The target is a nucleotidyltransferase domain-containing protein from Serratia, or possibly one domain of it: MALIPTVTAFPLQQAFIPLLEALTAELPRQFPALIHSIYLYGSVARGEALPGVSDLDITLLLIKPADSGVLQRLEAWRQAFQLEQRLVSKVDFDIGCVDEALAPEHHDSWGFWLKHHCRCLWGEDVSAVFPLFQPDRRIALAVNADLYRVLTRYREQLLQQGRYRMRGA

The starting binder is a nanobody of 119 residues: QVQLVESGGGLVQAGGSLRLSCTASGRTLSDFDVAWFRQAPGKEREFLATVFRNSGATYYMDSVKGRFTISRDKGKNTVYLQMDSLKPEDTAVYYCTAALVGVSGADYWGQGTQVTVSS

Structure prediction before any mutation:
């Protein structure tokens, strides 16, 4: 049985390293005791980003569920950070929390996401607790259920497809 | 470059115990999240346990929870896997892994140590 590959096999493009270092230096410092771990996904994680065109796609796990005040502070910070960046067209935060990511009902969605599509840039890598996933009917069903929820939110928002738990593409 | 070396494997009767050790050359293991995996003949590698570098939190696969204990001894630059109540099904090559999180992060694997549990 073949294992599903992970994104961590690809080297990061040198042009993007200062951006990633700036993000991981500033975000945890500006939000002490809030950020558990920071993950990169999307084209930058795959080493396929186009300077000035591609998004910077971040999965962010918080120590505990965020209230609306916390989310507003994170969004304000994201917008300010994004305005300083010429290398990417957008900065996207896909926000969750550790308990949500580790919940048994999210094993095949959050666990699969973190294990196969994310590279941990800062903090404690929650994906370390998951095995490498195999393509099987269980994974396909979990992905399809998440896709249905994402498409429903997309119809309401009219802006994004494939976003799982507020992920960018 | 980091090299990991496992030791402490061997032959043991069912119900017995072994303690595996993982050491690193060139760097302190306290800089890493450390995990143990195993691979039985003809099977996929499977995760067993991890200890995180900052929090010290541990996490275990259900099949070994309560029987296996991962621990870190910073003074000896060593991570252990204590394996109690061993079963023939635990027969495998056991690997230590170390992950350096970050933009320049990398994963390192040891060569493995054989554990054989006889009935």
């Amino acid at each position: 049985m073949a294992l599903i590959p992970t994104v961590t096999a690809f080297p990061l493009q040198q042009a993007f390293i200062p951006l990633l270092e700036a993000l991981t230096a500033e975000l945890p410092r500006q939000f002490p005791a809030l950020i558990h771990s920071i993950y990169l996904y999307g084209s930058v994680a795959r080493g396929e980003a186009l300077p000035g065109v591609s998004d910077l796609d971040i999965t962010l796990l918080l120590i505990k569920p965020a209230d609306s005040g916390v989310l507003q502070r994170l969004e304000a910070w994201r917008q300010a950070f994004q305005l300083e960046q010429r290398l990417v067209s957008k900065v996207d935060f896909d926000i969750g929390c550790v308990d949500e990511a580790l919940a048994p009902e999210h094993h095949d969605s959050w666990g699969f996401w973190l294990k196969h599509h994310c590279r941990c840039l800062w903090g404690e890598d929650v994906s370390a607790v998951f095995p490498l996933f195999q393509p099987d009917r269980r994974i396909a069903l979990a992905v399809n259920a998440d896709l249905y929820r994402v498409l429903t939110r997309y119809r309401e928002q009219l802006l994004q497809q494939g976003r799982y738990r507020m992920r960018g593409a | 470059q980091v090299q990991l070396v496992e030791s402490g494997g061997g032959l043991v009767q069912a119900g017995g115990s072994l303690r595996l050790s993982c050491t690193a050359s060139g760097r302190t293991l306290s800089d890493f999240d450390v995990a143990w995996f195993r691979q039985a003949p003809g099977k996929e590698r499977e995760f067993l346990a991890t200890v995180f570098r900052n929090s010290g939190a541990t996490y275990y696969m259900d099949s070994v929870k309560g029987r296996f204990t991962i621990s870190r001894d910073k003074g000896k630059n060593t991570v252990y896997l204590q394996m109690d109540s061993l079963k023939p099904e635990d027969t495998a090559v056991y690997y230590c892994t170390a992950a350096l999180v970050g933009v320049s992060g990398a994963d390192y694997w040891g060569q493995g140590t054989q554990v054989t549990v006889s009935s």

The site on the target runs from a strand (R119 to W122) through an acidic loop (G123, E124, D125) into a short helix bearing A128 and V129. Beside the strand lies a largely greasy patch of L12, I17 and L20, edged by E21. The binder's CDR3 follows the strand and reaches this patch, while CDR2 meets the loop. Numbering is sequential along each chain and follows no antibody scheme. All structures and binding outcomes here come from evaluating computer models, and none is measured.

## Mutant 1

The binder's N54, in CDR2, rests against target E124, and its G105, in CDR3, grazes target R119. What's the predicted verdict on N54→H/G105→T?

Unfavorable: weaker binding is expected. The mutant cannot be placed reliably on the target, so its contacts are unknown. Both swaps add bulk at the interface, and either could be responsible.

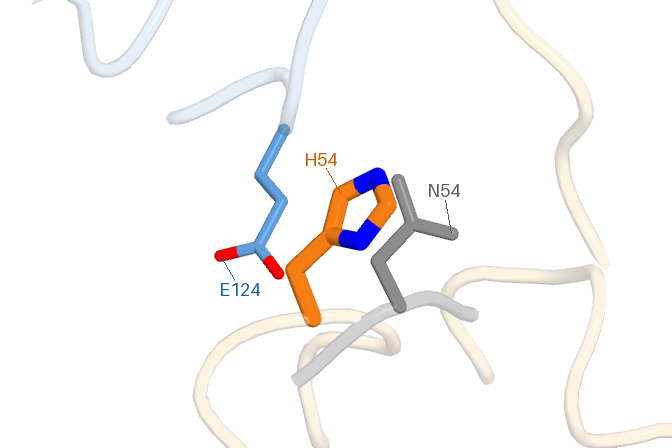
N54→H beside target E124, with the old side chain in gray, the new one in orange and the target in blue. The close-ups each come from a single predicted structure, whose polar contacts are dashed; only those that persist from model to model count as bonds in the text.

## Mutant 2

Binder F52, in CDR2, lies across target E124, D125 and V129, while N54 touches E124. Would the binder bind better or worse after F52→L/N54→W?

Worse, apparently, and the model finds no dependable binding arrangement. Leucine may cover less of the loop than a flat ring does, or tryptophan may crowd it at 54.

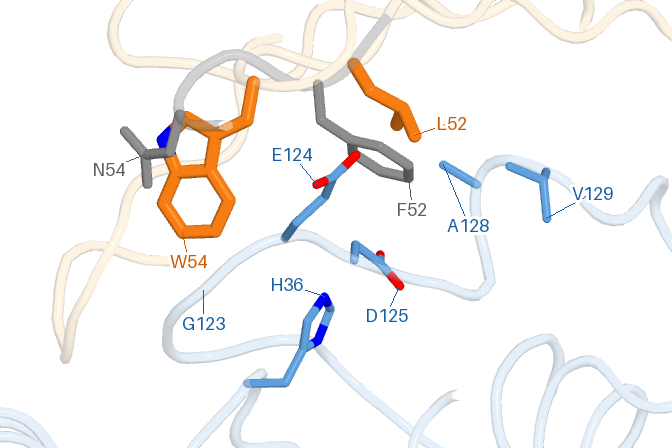
F52→L/N54→W near target G123, E124, D125 and V129.

## Mutant 3

Does F52→Y, which adds a hydroxyl to the ring lying over target E124, D125 and V129, weaken the interaction?

Yes, it is predicted to weaken it, and the binder's placement becomes uncertain. With a single swap the cause is clear, though the mechanism is not. Perhaps the ring's tip has no room or partner for a hydroxyl.

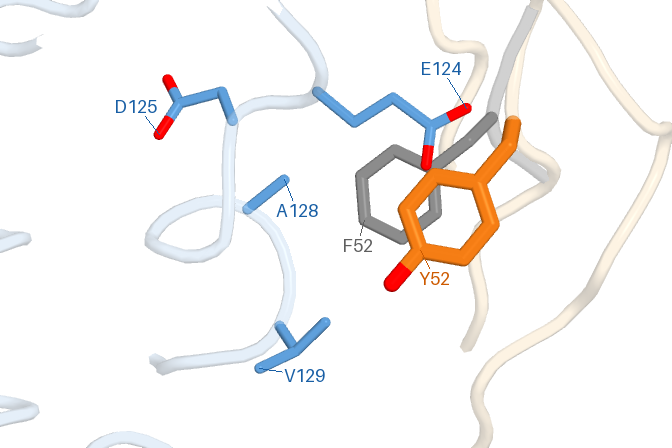
F52→Y laid onto the earlier pose, with target E124, D125, A128 and V129.

## Mutant 4

The binder's F52 and Y59, both in CDR2, share a contact with target V129. Predict the consequence of F52→Y/Y59→S for target engagement.

Engagement is predicted to be weaker, again without a trustworthy pose. Serine gives up a ring that could cover V129, but tyrosine at 52 already does harm alone, so this says little about position 59.

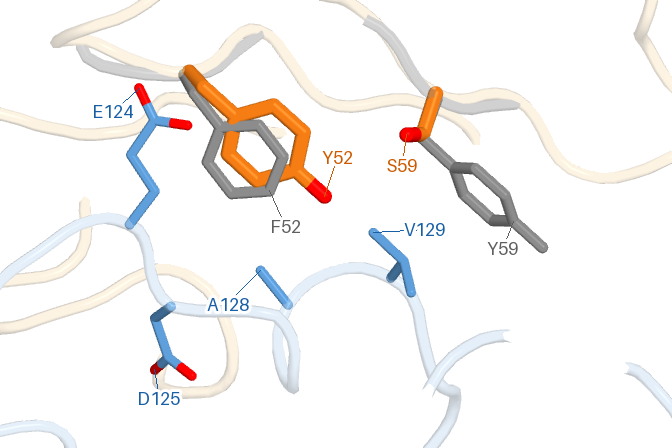
F52→Y/Y59→S laid onto the earlier pose, with target E124, D125, A128 and V129.

## Mutant 5

Binder F52 still spans target E124, D125 and V129, while D107 in CDR3 has no regular partner. Is F52→W/D107→Q bad news for binding?

No, it's very good news: predicted binding is far stronger, and this becomes the best design so far. W52 keeps the E124 contact and hydrogen-bonds to the D125 backbone, while Q107 just brushes target K115. Framework residue F37 now meets target V129, F130 and P131, although binder R53, N54 and V103 lose contacts with G123, E124 and I17, respectively.

Tryptophan's ring NH may reach a backbone carbonyl that tyrosine's hydroxyl cannot. Removing a negative charge near an acidic site may also help, and neither swap is tested alone.

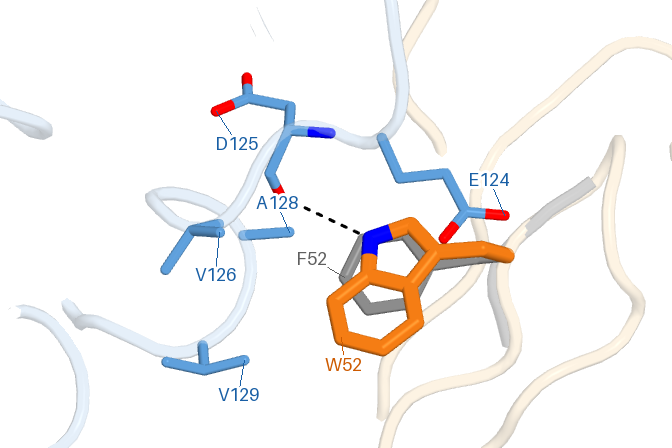
F52→W among target E124, D125, V126, A128 and V129.

## Mutant 6

Binder A99, in CDR3, makes no lasting contact with the target. What's the predicted verdict on A99→Y?

Indifferent: no real change is expected, and the swap is not kept. Y99 touches target A128 and hydrogen-bonds to its backbone and to K115. Binder R53 regains its bond to the G123 backbone, but F37 loses V129. New contacts evidently need not add up to a net gain.

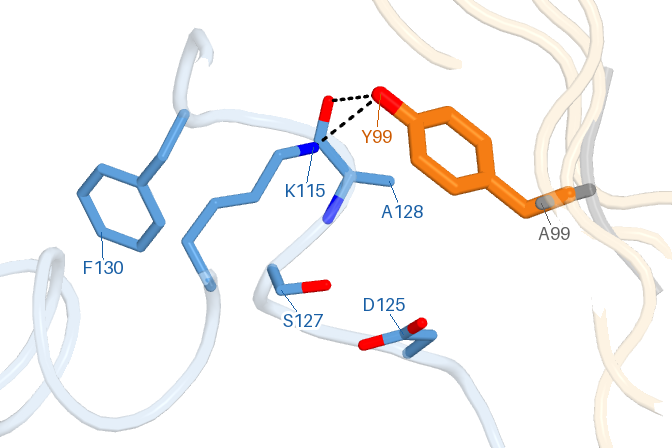
A99→Y near target K115, D125 and A128.

## Mutant 7

Binder V103, in CDR3, sits against target L12 and L20, and its backbone hydrogen-bonds to R119. Would the binder bind better or worse after V103→I?

Worse, according to the prediction. I103 keeps L20 and the R119 bond but trades L12 for I17 and E21. Binder V101 loses target L121, and framework E44 loses a salt bridge to target R138. The extra carbon may shift the binder enough to loosen its hold elsewhere.

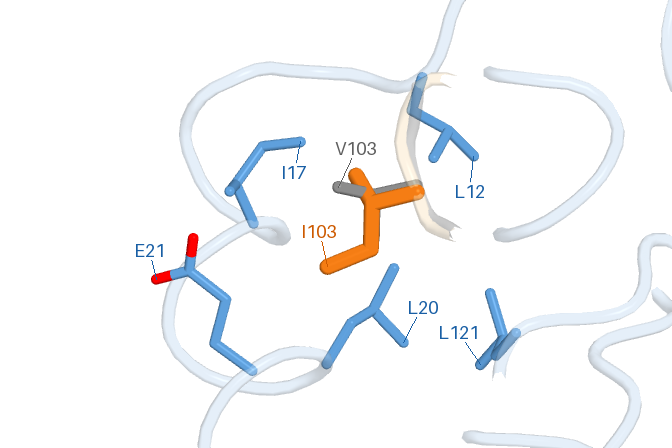
V103→I among target L12, I17, L20, E21 and L121.

## Mutant 8

Neither L29 in the binder's CDR1 nor A99 in CDR3 consistently touches the target. Does L29→F/A99→Y weaken the interaction?

No, the interaction is predicted to tighten, and both swaps enter the best design so far. Y99 hydrogen-bonds to target K115 and leans on A128, while F29 stays out of contact. Binder W52, N54 and W109 pick up target V129, E124 and L132, respectively.

Since A99→Y alone is neutral, the difference points to F29, by itself or together with Y99. It may steady the binder's loops, but the contacts do not show how.

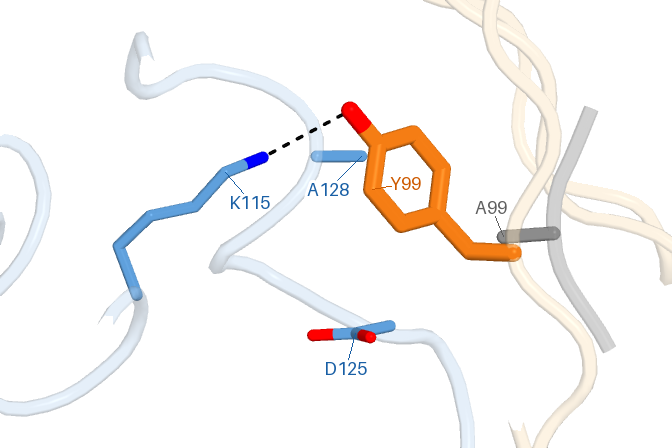
A99→Y with target K115, D125 and A128.

## Mutant 9

Binder D33, in CDR1, hydrogen-bonds to the backbone of target D125, and G102 in CDR3 pairs backbone to backbone with target C120. Predict the consequence of D33→H/G102→W for engagement.

Much weaker engagement is predicted, and no convincing complex emerges. Glycine probably lets CDR3 lie close to the strand, where tryptophan would be hard to fit. Losing the D33 bond could contribute too.

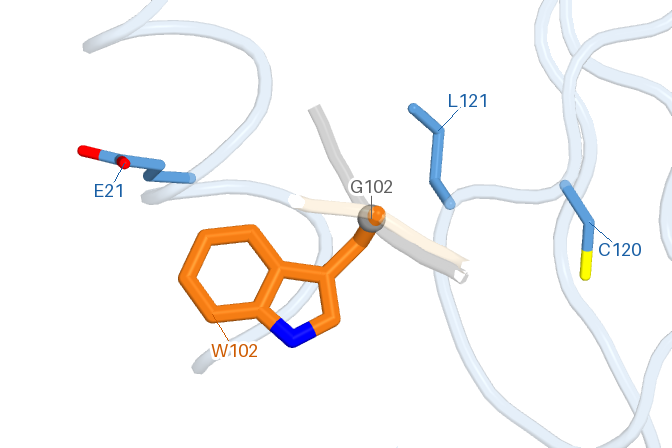
G102→W laid onto the earlier pose, with target E21, C120 and L121.

## Mutant 10

Binder S55, in CDR2, hydrogen-bonds to target E124 through both backbone and side chain, and the G105 backbone now bonds to R119. Is S55→A/G105→H bad news for binding?

Yes, the prediction is very bad news. A55 loses hold of E124, and H105 lies against target T8 and R119 without glycine's bond. Binder V103 and Y99 gain bonds to R119 and A128, while W109 leaves L132. A hydroxyl suits a carboxylate, so its removal is a plausible cost, though histidine may share the blame.

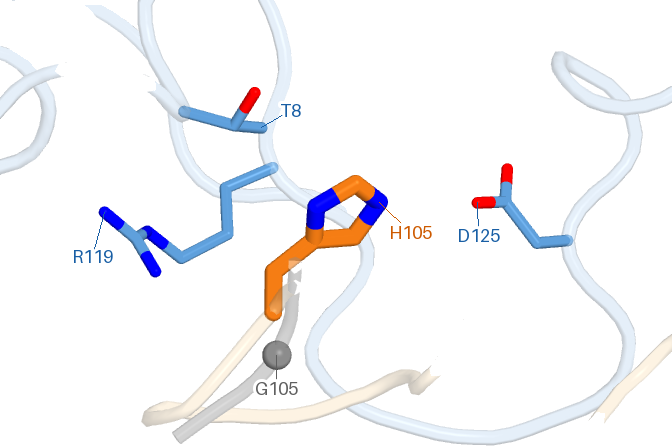
G105→H near target T8, R119 and D125.

## Mutant 11

In the best design so far, which now carries F29 and Y99, binder V103 touches target L12, I17 and L20. What's the predicted verdict on V103→I here?

Unfavorable: weaker binding is expected. I103 keeps all three partners and adds E21, yet the E44 salt bridge and the V101 contact with L121 vanish again, along with the G105 bond to R119. The repeat suggests that valine already fills the available space.

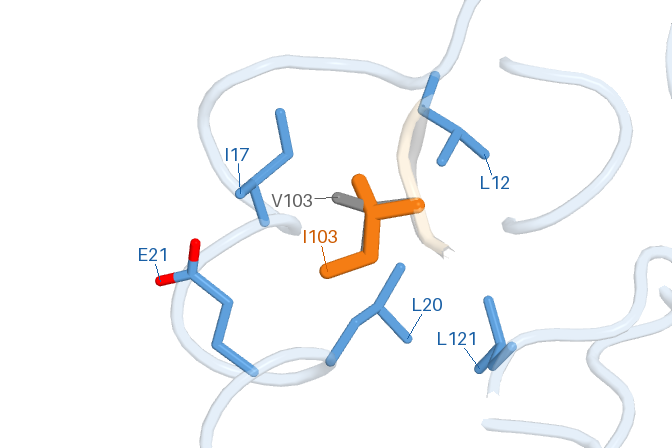
V103→I against target L12, I17, L20, E21 and L121.

## Mutant 12

Binder V103 occupies the patch of target L12, I17 and L20, and G105 bonds to R119. Would the binder bind better or worse after V103→E/G105→S?

Far worse in the prediction, with no reliable pose. Glutamate would put a charge among greasy side chains and near target E21, which probably costs dearly. The part played by serine cannot be separated out.

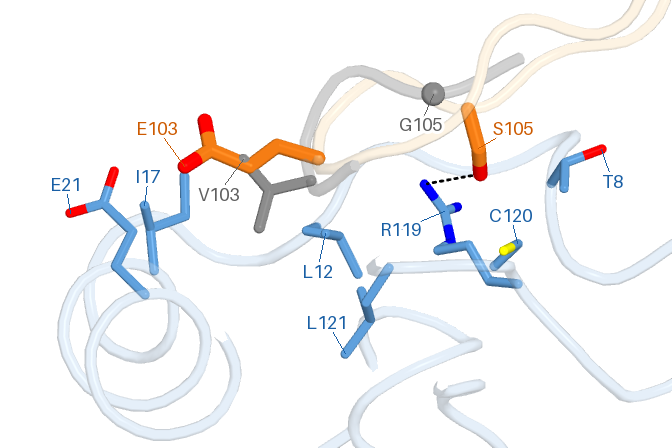
V103→E/G105→S near target L12, I17, E21 and R119.

## Mutant 13

Binder W52 covers target E124 and V129 and bonds to the D125 backbone, while S55 grips E124. Does W52→R/S55→N weaken the interaction?

Yes, it is predicted to weaken it greatly, and the model no longer settles on a complex. Arginine might seem a match for an acidic loop, but it lacks tryptophan's broad, rigid face. Asparagine may also be too long to reproduce serine's bonds.

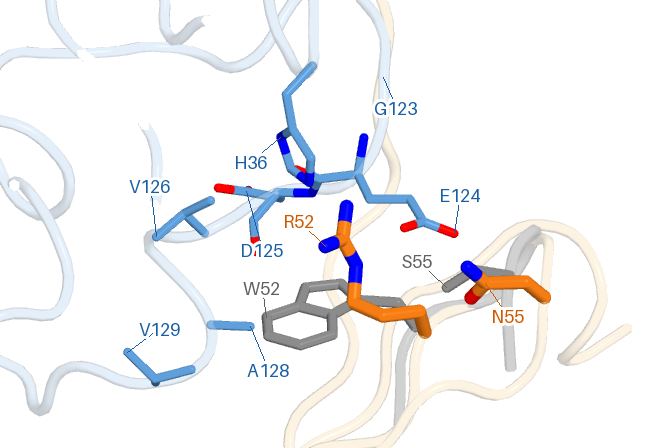
W52→R/S55→N laid onto the earlier pose, with target E124, D125, A128 and V129.

## Mutant 14

In CDR3, binder V101 nestles against target C120, L121 and W122, and S104 only skims R119. Predict the consequence of V101→K/S104→D for engagement.

Engagement is expected to fall sharply, and the pose is unresolved. Aspartate could in principle pair with R119, but lysine brings a long, charged chain to a nonpolar contact. That seems the likelier problem, though neither swap is isolated.

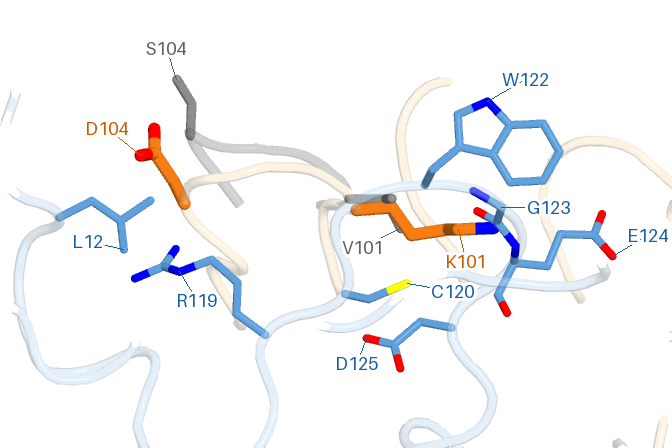
V101→K/S104→D laid onto the earlier pose, with target R119, C120 and W122.

## Mutant 15

Binder N54 touches target E124 and hydrogen-bonds to it through its backbone. Is N54→L bad news for binding?

No, the prediction is good news, and L54 joins the best design so far. It keeps the backbone bond, which needs no particular side chain, and lies against G123 as well as E124. Binder V103 bonds to R119 and Q107 reaches target T6, although D33 comes close to the like-charged E124. Leucine probably covers the loop's nonpolar atoms better than an amide does.

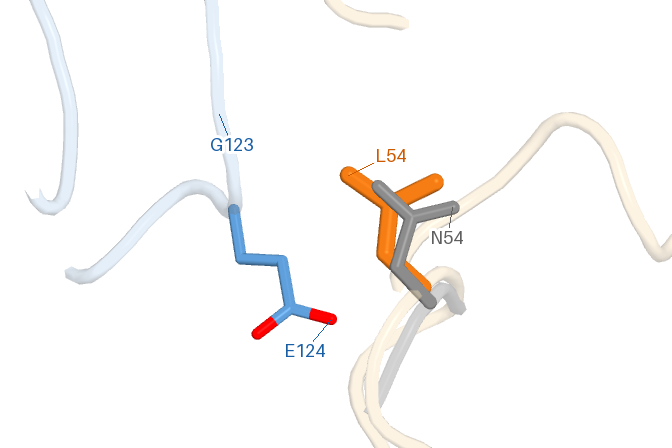
N54→L beside target G123 and E124.

## Mutant 16

Binder L54 lies over target G123 and E124, and the G105 backbone bonds to R119. What's the predicted verdict on L54→N/G105→A?

Strongly unfavorable: much weaker binding is expected. N54 retains only its backbone bond, and A105 touches R119 without bonding to it. Binder A35 and F37 lose target A128 and V129, though Y99 gains a bond to A128. Undoing the leucine likely explains part of the drop, and its size hints that even a methyl at 105 is unwelcome.

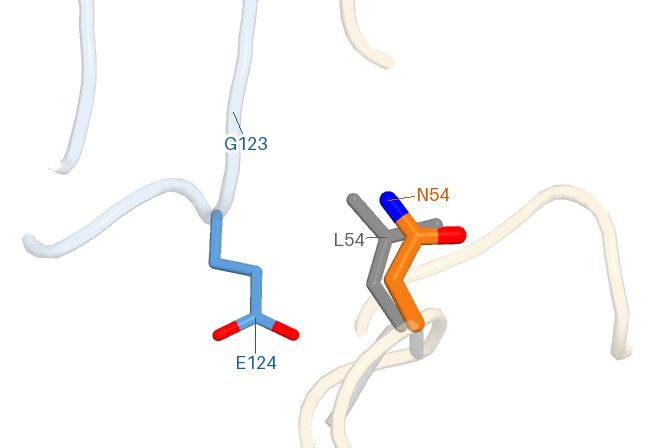
L54→N beside target G123 and E124.

## What the target favors

The best design overall is mutant 15, which carries L29→F/F52→W/N54→L/A99→Y/D107→Q. It has a confidently modelled interface and is predicted to bind far better than the start: QVQLVESGGGLVQAGGSLRLSCTASGRTFSDFDVAWFRQAPGKEREFLATVWRLSGATYYMDSVKGRFTISRDKGKNTVYLQMDSLKPEDTAVYYCTAYLVGVSGAQYWGQGTQVTVSS

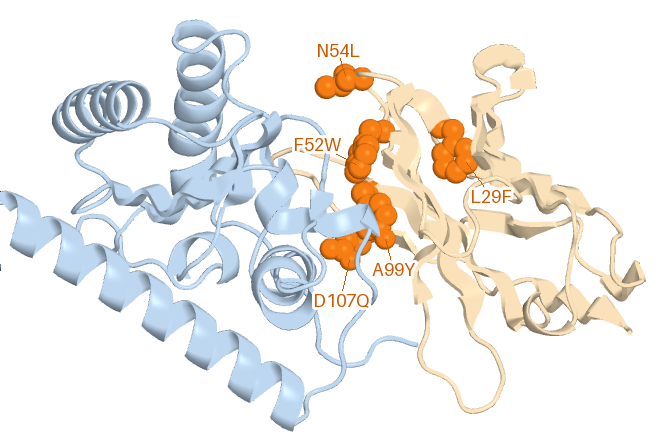
The final complex, with the target in pale blue, the binder in pale orange and the changed side chains as orange spheres.

Along the target's strand, the predictions favor a compact CDR3: V101 against C120 to W122, G102 pairing with C120, V103 in the L12 and L20 patch, and G105 bonding to R119. Isoleucine at 103 fares worse in both backgrounds. Every mutant that adds charge at 101 or 103, or replaces either glycine, also loses, although each carries a second swap.

At the acidic loop, they favor tryptophan at binder position 52 for its broad face and bond to the D125 backbone, leucine at 54 over G123 and E124, and serine at 55 bonding to E124. Tyrosine at 52 is best avoided, and mutants bringing arginine to 52 or a ring to 54 do poorly.

Around this core, binder F37, F47 and Y59 surround target V129, and E44 pairs with R138. Y99 reaches target K115 and A128 but brings a predicted gain only in the company of F29, while Q107 is supported only alongside W52. Overall, the models favor close nonpolar fit and preserved backbone hydrogen bonds over added charge.